# Editing a nanobody against a yeast FAS1 domain

Our target is the FAS1 domain of the FAS1 domain-containing protein DEHA2G15708g from Debaryomyces hansenii.

Here is its sequence: QNLLQSILPQLQSITIFTGYIRDDPELAMKTADSKQSMIIIAPSDDSISSKLNNLKPWEFPNELTGNSDDDRIVSENLKNFLNGHVIVDFKDKFVTSNDEIIANLVNGKQVKIKQEGSDKFKISTGDKWIKVETVKQVDNGYIFVINDVL

And here is our starting nanobody, numbered sequentially along its chain: QVQLVESGGALVQPGGSLRLSCAASGFGGFVLFESWYRQAPGKEREWVAAIFVPADAPSYEDSVKGRFTISRDDARNTVYLQMNSLKPEDTAVYYCARAVVDKDGLKLYWGQGTQVTVSS

Every structure and every effect on binding that follows comes from computed models of the complex, and none is measured.

## Step 1: P58->A

We begin in CDR2 with P58->A, and predicted affinity stays about level. The binder's proline makes a backbone hydrogen bond to target T96, and alanine makes it too, so the ring seems unnecessary for that bond. The starting design remains our template, the best design so far, on which we make the next edit.

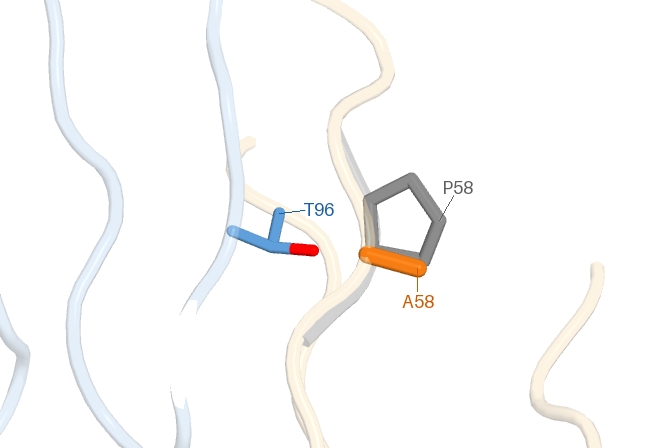
P58->A beside target T96, with the old side chain in gray, the new one in orange and the target's residues in blue. Here and below, any dashes link polar atoms that lie close in one sampled model; some don't hold up in repeat predictions, and the text doesn't count them.

## Step 2: F30->D + V31->P + F52->L

Next comes F30->D + V31->P + F52->L, across CDR1 and CDR2, and the variant is predicted to bind about as tightly as the template. Binder position 30 lets go of target V135, Q137 and Y142, while position 31 has no lasting contact either way. Leucine at 52 keeps target F94 and I101 but misses I113, F121 and F144. New packing elsewhere may compensate. We keep none of these edits.

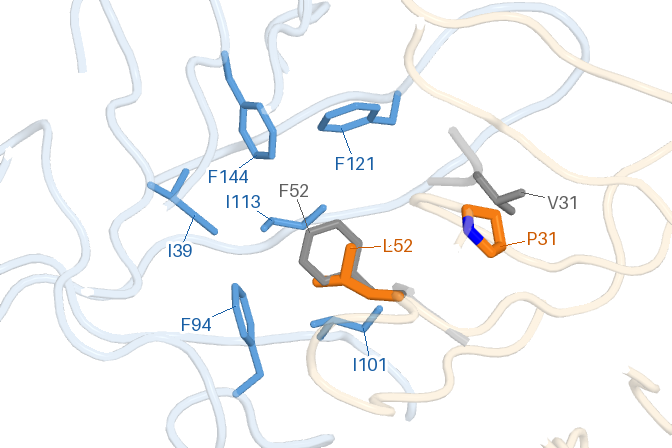
F52->L + V31->P, with target I39, F94, I101, I113, F121 and F144.

## Step 3: F30->P

With F30->P, predicted affinity again hardly moves. Proline holds on to target Q137 and gives up V135 and Y142, while binder L32 picks up target Y142. A large aromatic residue at 30 therefore looks dispensable. The template stays.

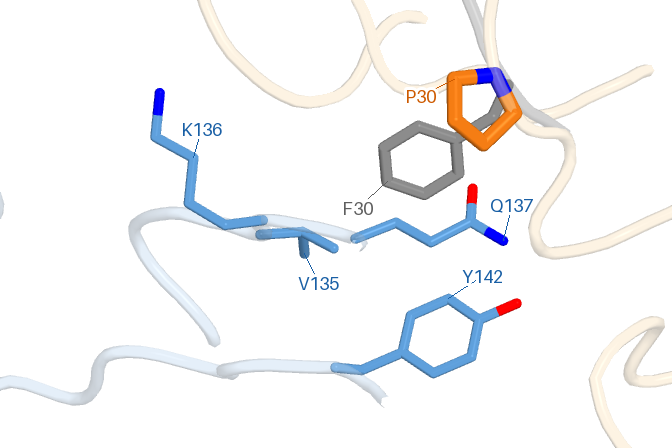
F30->P near target V135, K136, Q137 and Y142.

## Step 4: F30->D + F52->L + P58->A

Now we combine F30->D + F52->L + P58->A, and predicted affinity falls steeply. The nanobody can no longer be placed reliably on the target, so we have no new contacts to read. Each edit has already appeared in a harmless variant, and yet that tolerance does not extend to this combination. We discard it.

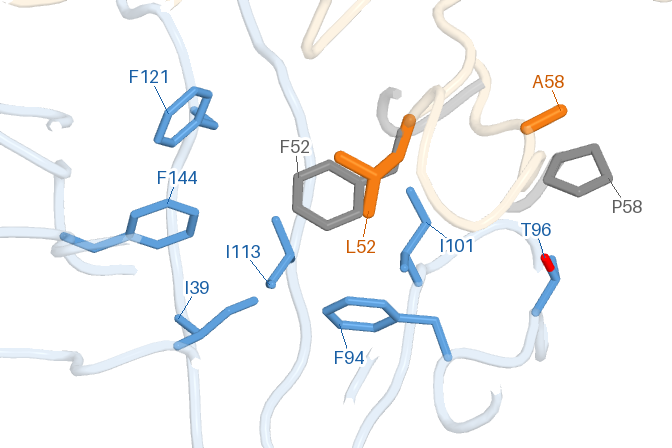
F52->L + P58->A, with target residues including F94, T96, I101 and F144.

## Step 5: P54->M

Take P54->M, in CDR2. This variant is predicted to bind far more weakly. The template's proline rests against target Y142, whereas methionine leaves the binding arrangement uncertain. Perhaps a flexible chain gives up proline's hold on the loop without a good fit in return, but no contacts confirm that. Proline stays.

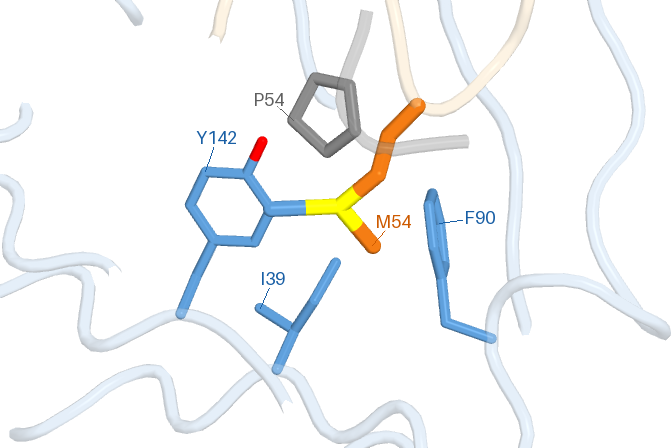
P54->M, with target I39, F90 and Y142.

## Step 6: F30->D + P54->F + A99->T

F30->D + P54->F + A99->T changes all three CDRs, and predicted affinity falls. In the template, binder F30 and P54 both lie against target Y142, and binder A99 just grazes target Q115. The variant has no trustworthy placement, and we cannot divide the blame among its edits. We leave it behind.

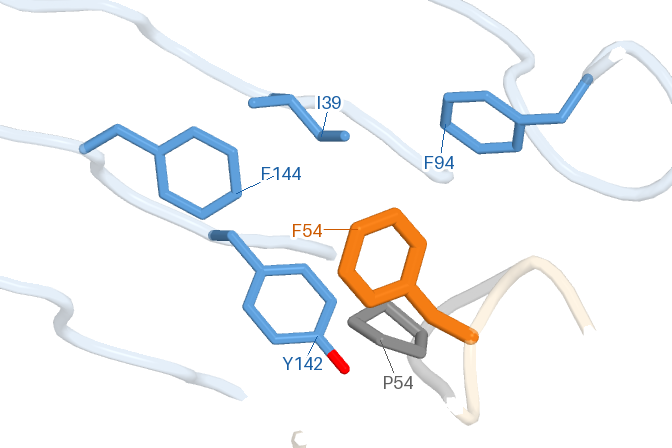
P54->F, with target I39, F94, Y142 and F144.

## Step 7: F30->M + A57->L + P58->W

With F30->M + A57->L + P58->W, predicted affinity probably falls, though the call is uncertain. Methionine keeps only target Q137. In CDR2, leucine at 57 reaches beyond target I101 to F94 and V95, and tryptophan at 58 simply preserves the backbone bond to target T96. Meanwhile binder F52 loses target F121 and F144, so the added bulk may be shifting the loop. The template is unchanged.

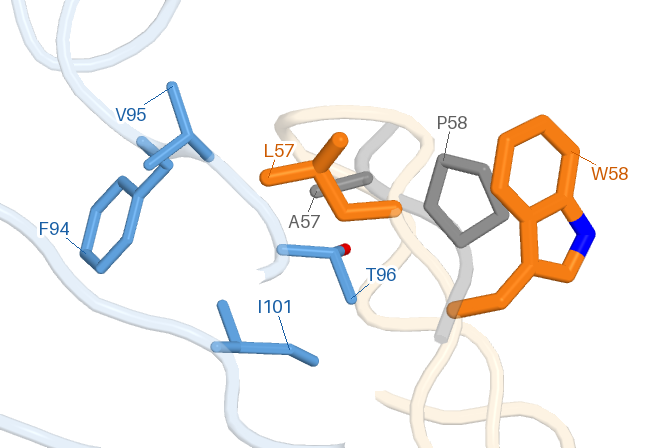
A57->L + P58->W beside target F94, V95, T96 and I101.

## Step 8: F30->D + K103->G + L108->S

We turn to F30->D + K103->G + L108->S, in CDR1 and CDR3, and predicted affinity rises sharply. Aspartate at 30 retains only target Q137. Lysine at 103 has no settled partner, and the glycine replacing it just brushes target V135 and K136.

Position 108 changes more. Where leucine only leans on target S118, serine also hydrogen bonds to that residue and to the backbone of target S118 and D119. Binder Y37 gains a bond to the target's S118 backbone as well. A small hydroxyl plausibly suits this polar loop, although we cannot credit any one edit. All three go into our new template.

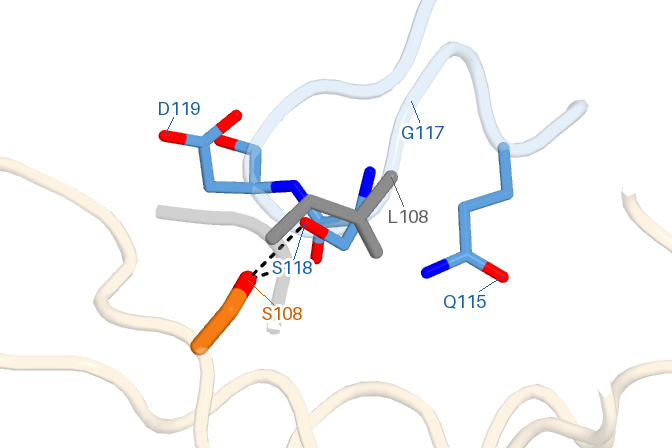
L108->S, with target Q115, G117, S118 and D119.

## Step 9: D30->Q + F33->H + F52->L

The variant D30->Q + F33->H + F52->L is predicted to bind much more weakly. In the template, binder F33 in CDR1 meets target Q115 and F121, and binder F52 sits among target I39, F94, I113 and F144. After the edits, no dependable arrangement emerges. Losing both phenylalanines may strip away too much hydrophobic packing, though the edit at 30 could contribute. We keep the template.

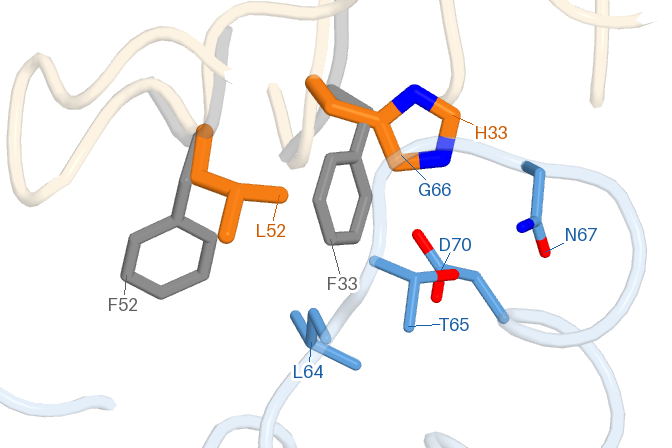
F52->L + F33->H, with the old binder laid onto the new pose and target L64, T65, G66, N67 and D70 drawn.

## Step 10: D30->L

What about D30->L alone? Predicted affinity falls. Both side chains touch target Q137, so the local contact does not explain it. Farther off, binder Y37 loses its hydrogen bonds to the backbone of target G117 and S118, which hints that the nanobody sits a little differently. Aspartate stays.

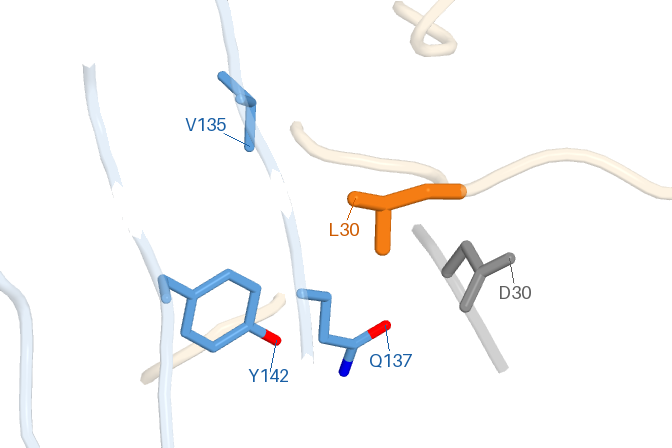
D30->L near target V135, Q137 and Y142.

## Step 11: P58->A

We revisit P58->A, and on this template it is predicted to bind slightly more tightly. The backbone bond to target T96 persists. In the neighboring framework, binder Y60 now meets target D99, and binder K65 hydrogen bonds to the backbone of target N98. Removing the proline may let this stretch settle closer. We carry A58 forward.

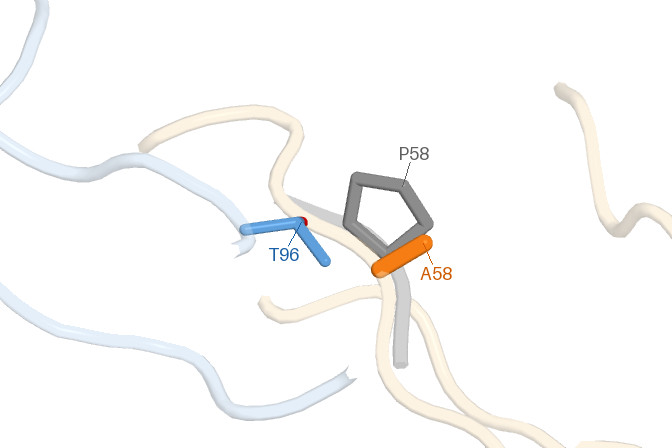
P58->A next to target T96.

## Step 12: F52->L

F52->L, now by itself, leaves predicted affinity essentially unchanged. Leucine keeps target F94 and I101 and gives up I39, I113 and F144. Elsewhere, hydrogen bonds are traded: binder Y37 gains one to target Q115, for example, while binder S108 loses one to target S118. A sizable aliphatic side chain seems sufficient in this setting, but with no gain, the template keeps F52.

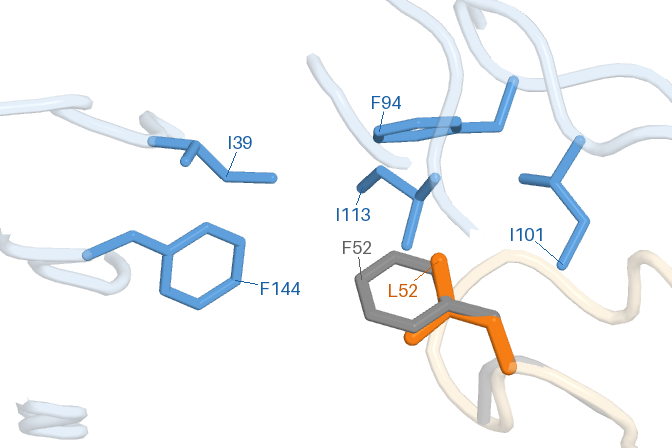
F52->L among target I39, F94, I101, I113 and F144.

## Step 13: F33->L + F52->V + A58->I

Next is F33->L + F52->V + A58->I, and predicted affinity falls a long way. Between them, the template's two rings cover a hydrophobic surface that includes target F94, I101, I113, F121 and F144. The variant's position is too uncertain to give us contacts. As in step 9, replacing F33 and F52 together is a reasonable suspect, but a third edit again clouds the answer. Nothing carries forward.

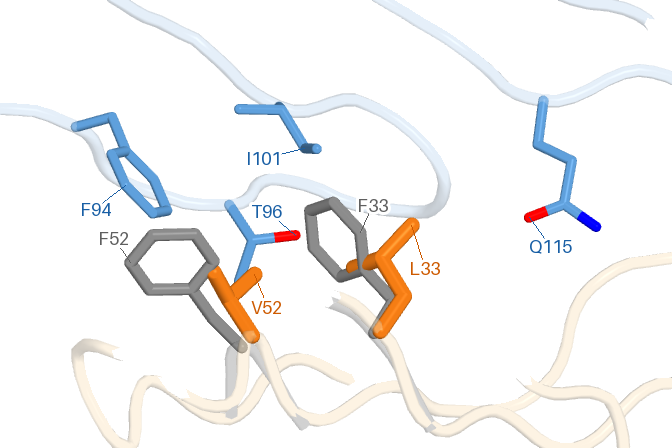
F52->V + F33->L, with the old binder laid onto the new pose and target F94, T96, I101 and Q115 drawn.

## Step 14: P54->E

P54->E puts a charge into CDR2, with no appreciable change in predicted affinity. Glutamate keeps proline's packing against target F90 and Y142, and adds a salt bridge to target K91 and a hydrogen bond to target Y142. Why no gain? Pulling a charge out of water has a cost, and binder S35 and W47 lose their bonds to target Q115; either could cancel the benefit. The template stands.

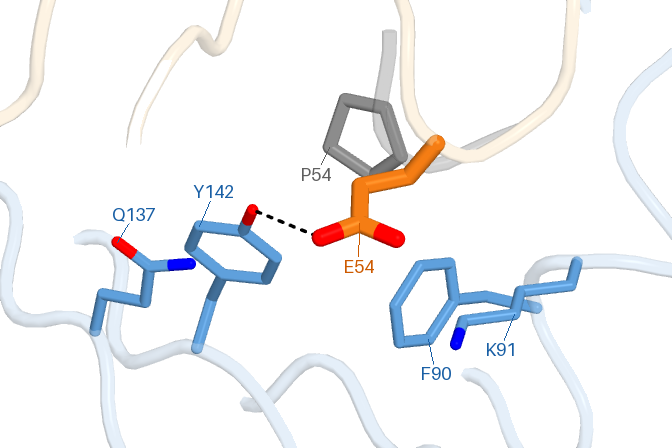
P54->E, with target F90, K91, Q137 and Y142.

## Step 15: S35->Q

With S35->Q, at the end of CDR1, the nanobody is predicted to bind more weakly. Serine hydrogen bonds to target Q115, whereas the longer glutamine merely presses against it. Binder W47 also loses its bond to target Q115, and binder Y37 its bond to the target's S118 backbone. This polar network appears to need a short side chain here, and we keep serine.

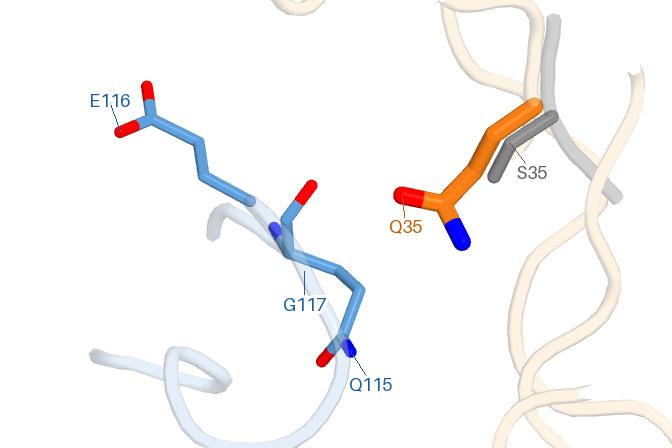
S35->Q beside target Q115, E116 and G117.

## Step 16: P54->F

Now we take P54->F alone, and predicted affinity rises. Proline reaches target F90 and Y142; phenylalanine keeps both and adds target I39, F94 and F144. A broad, flat ring seems well matched to this largely aromatic patch. Binder F33 also gains packing on target S118, D119 and K120, while binder F52 gives up target I39.

Remember that this same edit is part of the losing combination in step 6, on an earlier template. A group's result can hide a useful member. F54 joins the template.

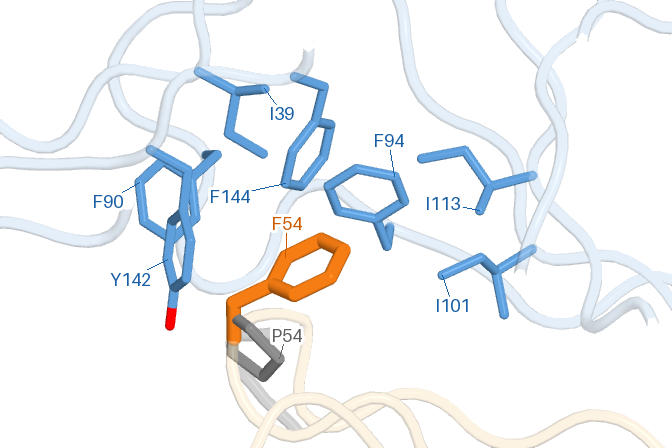
P54->F among target residues including I39, F90, F94, Y142 and F144.

## Step 17: A99->T

For A99->T, in CDR3, predicted affinity falls. Alanine only skims target S118 and D119, and threonine adds a hydrogen bond to the target's S118 backbone. But binder F33 loses target D119 and K120, and binder F54 loses target F90. The branched side chain may buy its bond at the expense of more valuable packing. We retain alanine.

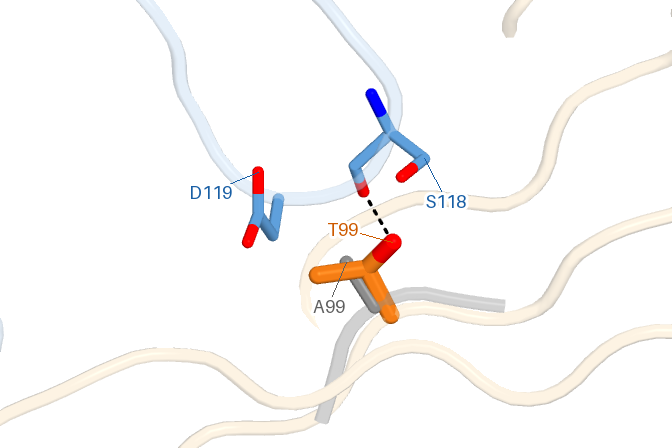
A99->T beside target S118 and D119.

## Step 18: L32->A

Back in CDR1, L32->A gives a variant predicted to bind far more weakly. Leucine lies against target F121 and Y142, and with alanine the complex has no reliable arrangement. Since this is a single edit, the loss traces to position 32, presumably because a methyl group cannot span those rings. Leucine stays.

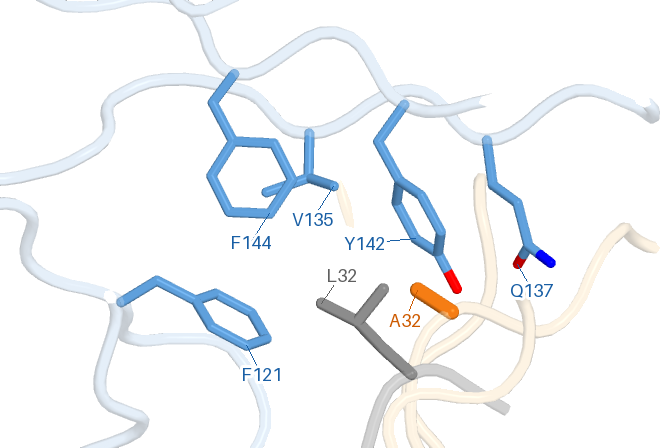
L32->A, with target F121, V135, Q137, Y142 and F144.

## Step 19: F54->L

With F54->L, predicted affinity falls heavily. Leucine still touches target F90 and Y142 but loses I39, F94 and F144, and binder L32 and F33 shed contacts too. Hydrophobicity alone seems insufficient here, which agrees with methionine in step 5; the ring's size and shape probably matter. The template keeps F54.

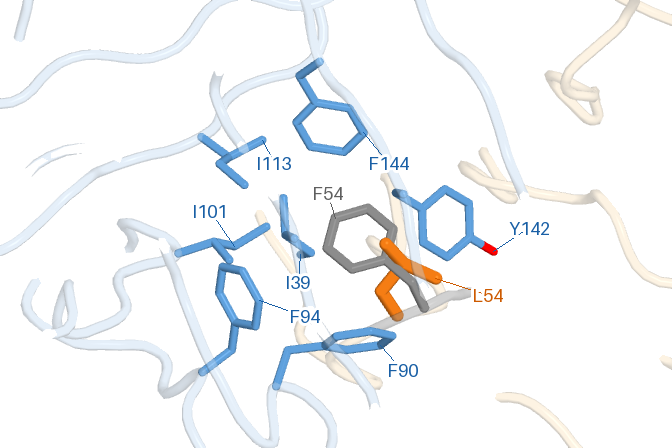
F54->L among target residues including I39, F90, F94, Y142 and F144.

## The final design and what this target wants

Our best design is the template from step 16. It carries F30->D + P54->F + P58->A + K103->G + L108->S and is predicted to bind far more tightly than the starting nanobody.

Here is its sequence: QVQLVESGGALVQPGGSLRLSCAASGFGGDVLFESWYRQAPGKEREWVAAIFVFADAASYEDSVKGRFTISRDDARNTVYLQMNSLKPEDTAVYYCARAVVDGDGLKSYWGQGTQVTVSS

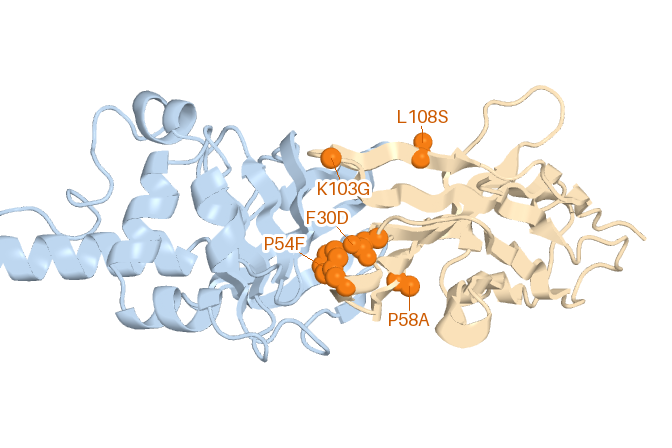
The whole final complex, with the target in pale blue, the binder in pale orange and the side chains that differ from the start as orange spheres.

So what do the predictions favor? First, they favor well-fitted hydrophobic side chains in CDR1 and CDR2. Phenylalanine does best at binder position 54, against target I39, F90, F94, Y142 and F144. Leucine at 32 spans target F121 and Y142, and binder F33 and F52 continue the packing around target Q115 and F121. Position 52 accepts leucine as a lone edit, at least before F54 arrives.

Second, they favor small residues facing the target's polar stretch from Q115 to D119. Binder S35, with framework Y37 and W47, hydrogen bonds to target Q115, and alanine does better than threonine at binder position 99. Binder S108 bonds to target S118, though its benefit is seen only together with D30 and G103. Elsewhere on the binder, aspartate is preferred to leucine at 30, and alanine has a slight, template-dependent edge at 58, where the backbone makes the bond to target T96.

Finally, the predictions argue against trimming binder L32 to alanine, putting leucine or methionine at 54, or enlarging 35 or 99, and they urge caution about replacing F33 and F52 together. A new hydrogen bond or salt bridge need not raise predicted affinity, so always ask what the rest of the interface gives up in exchange.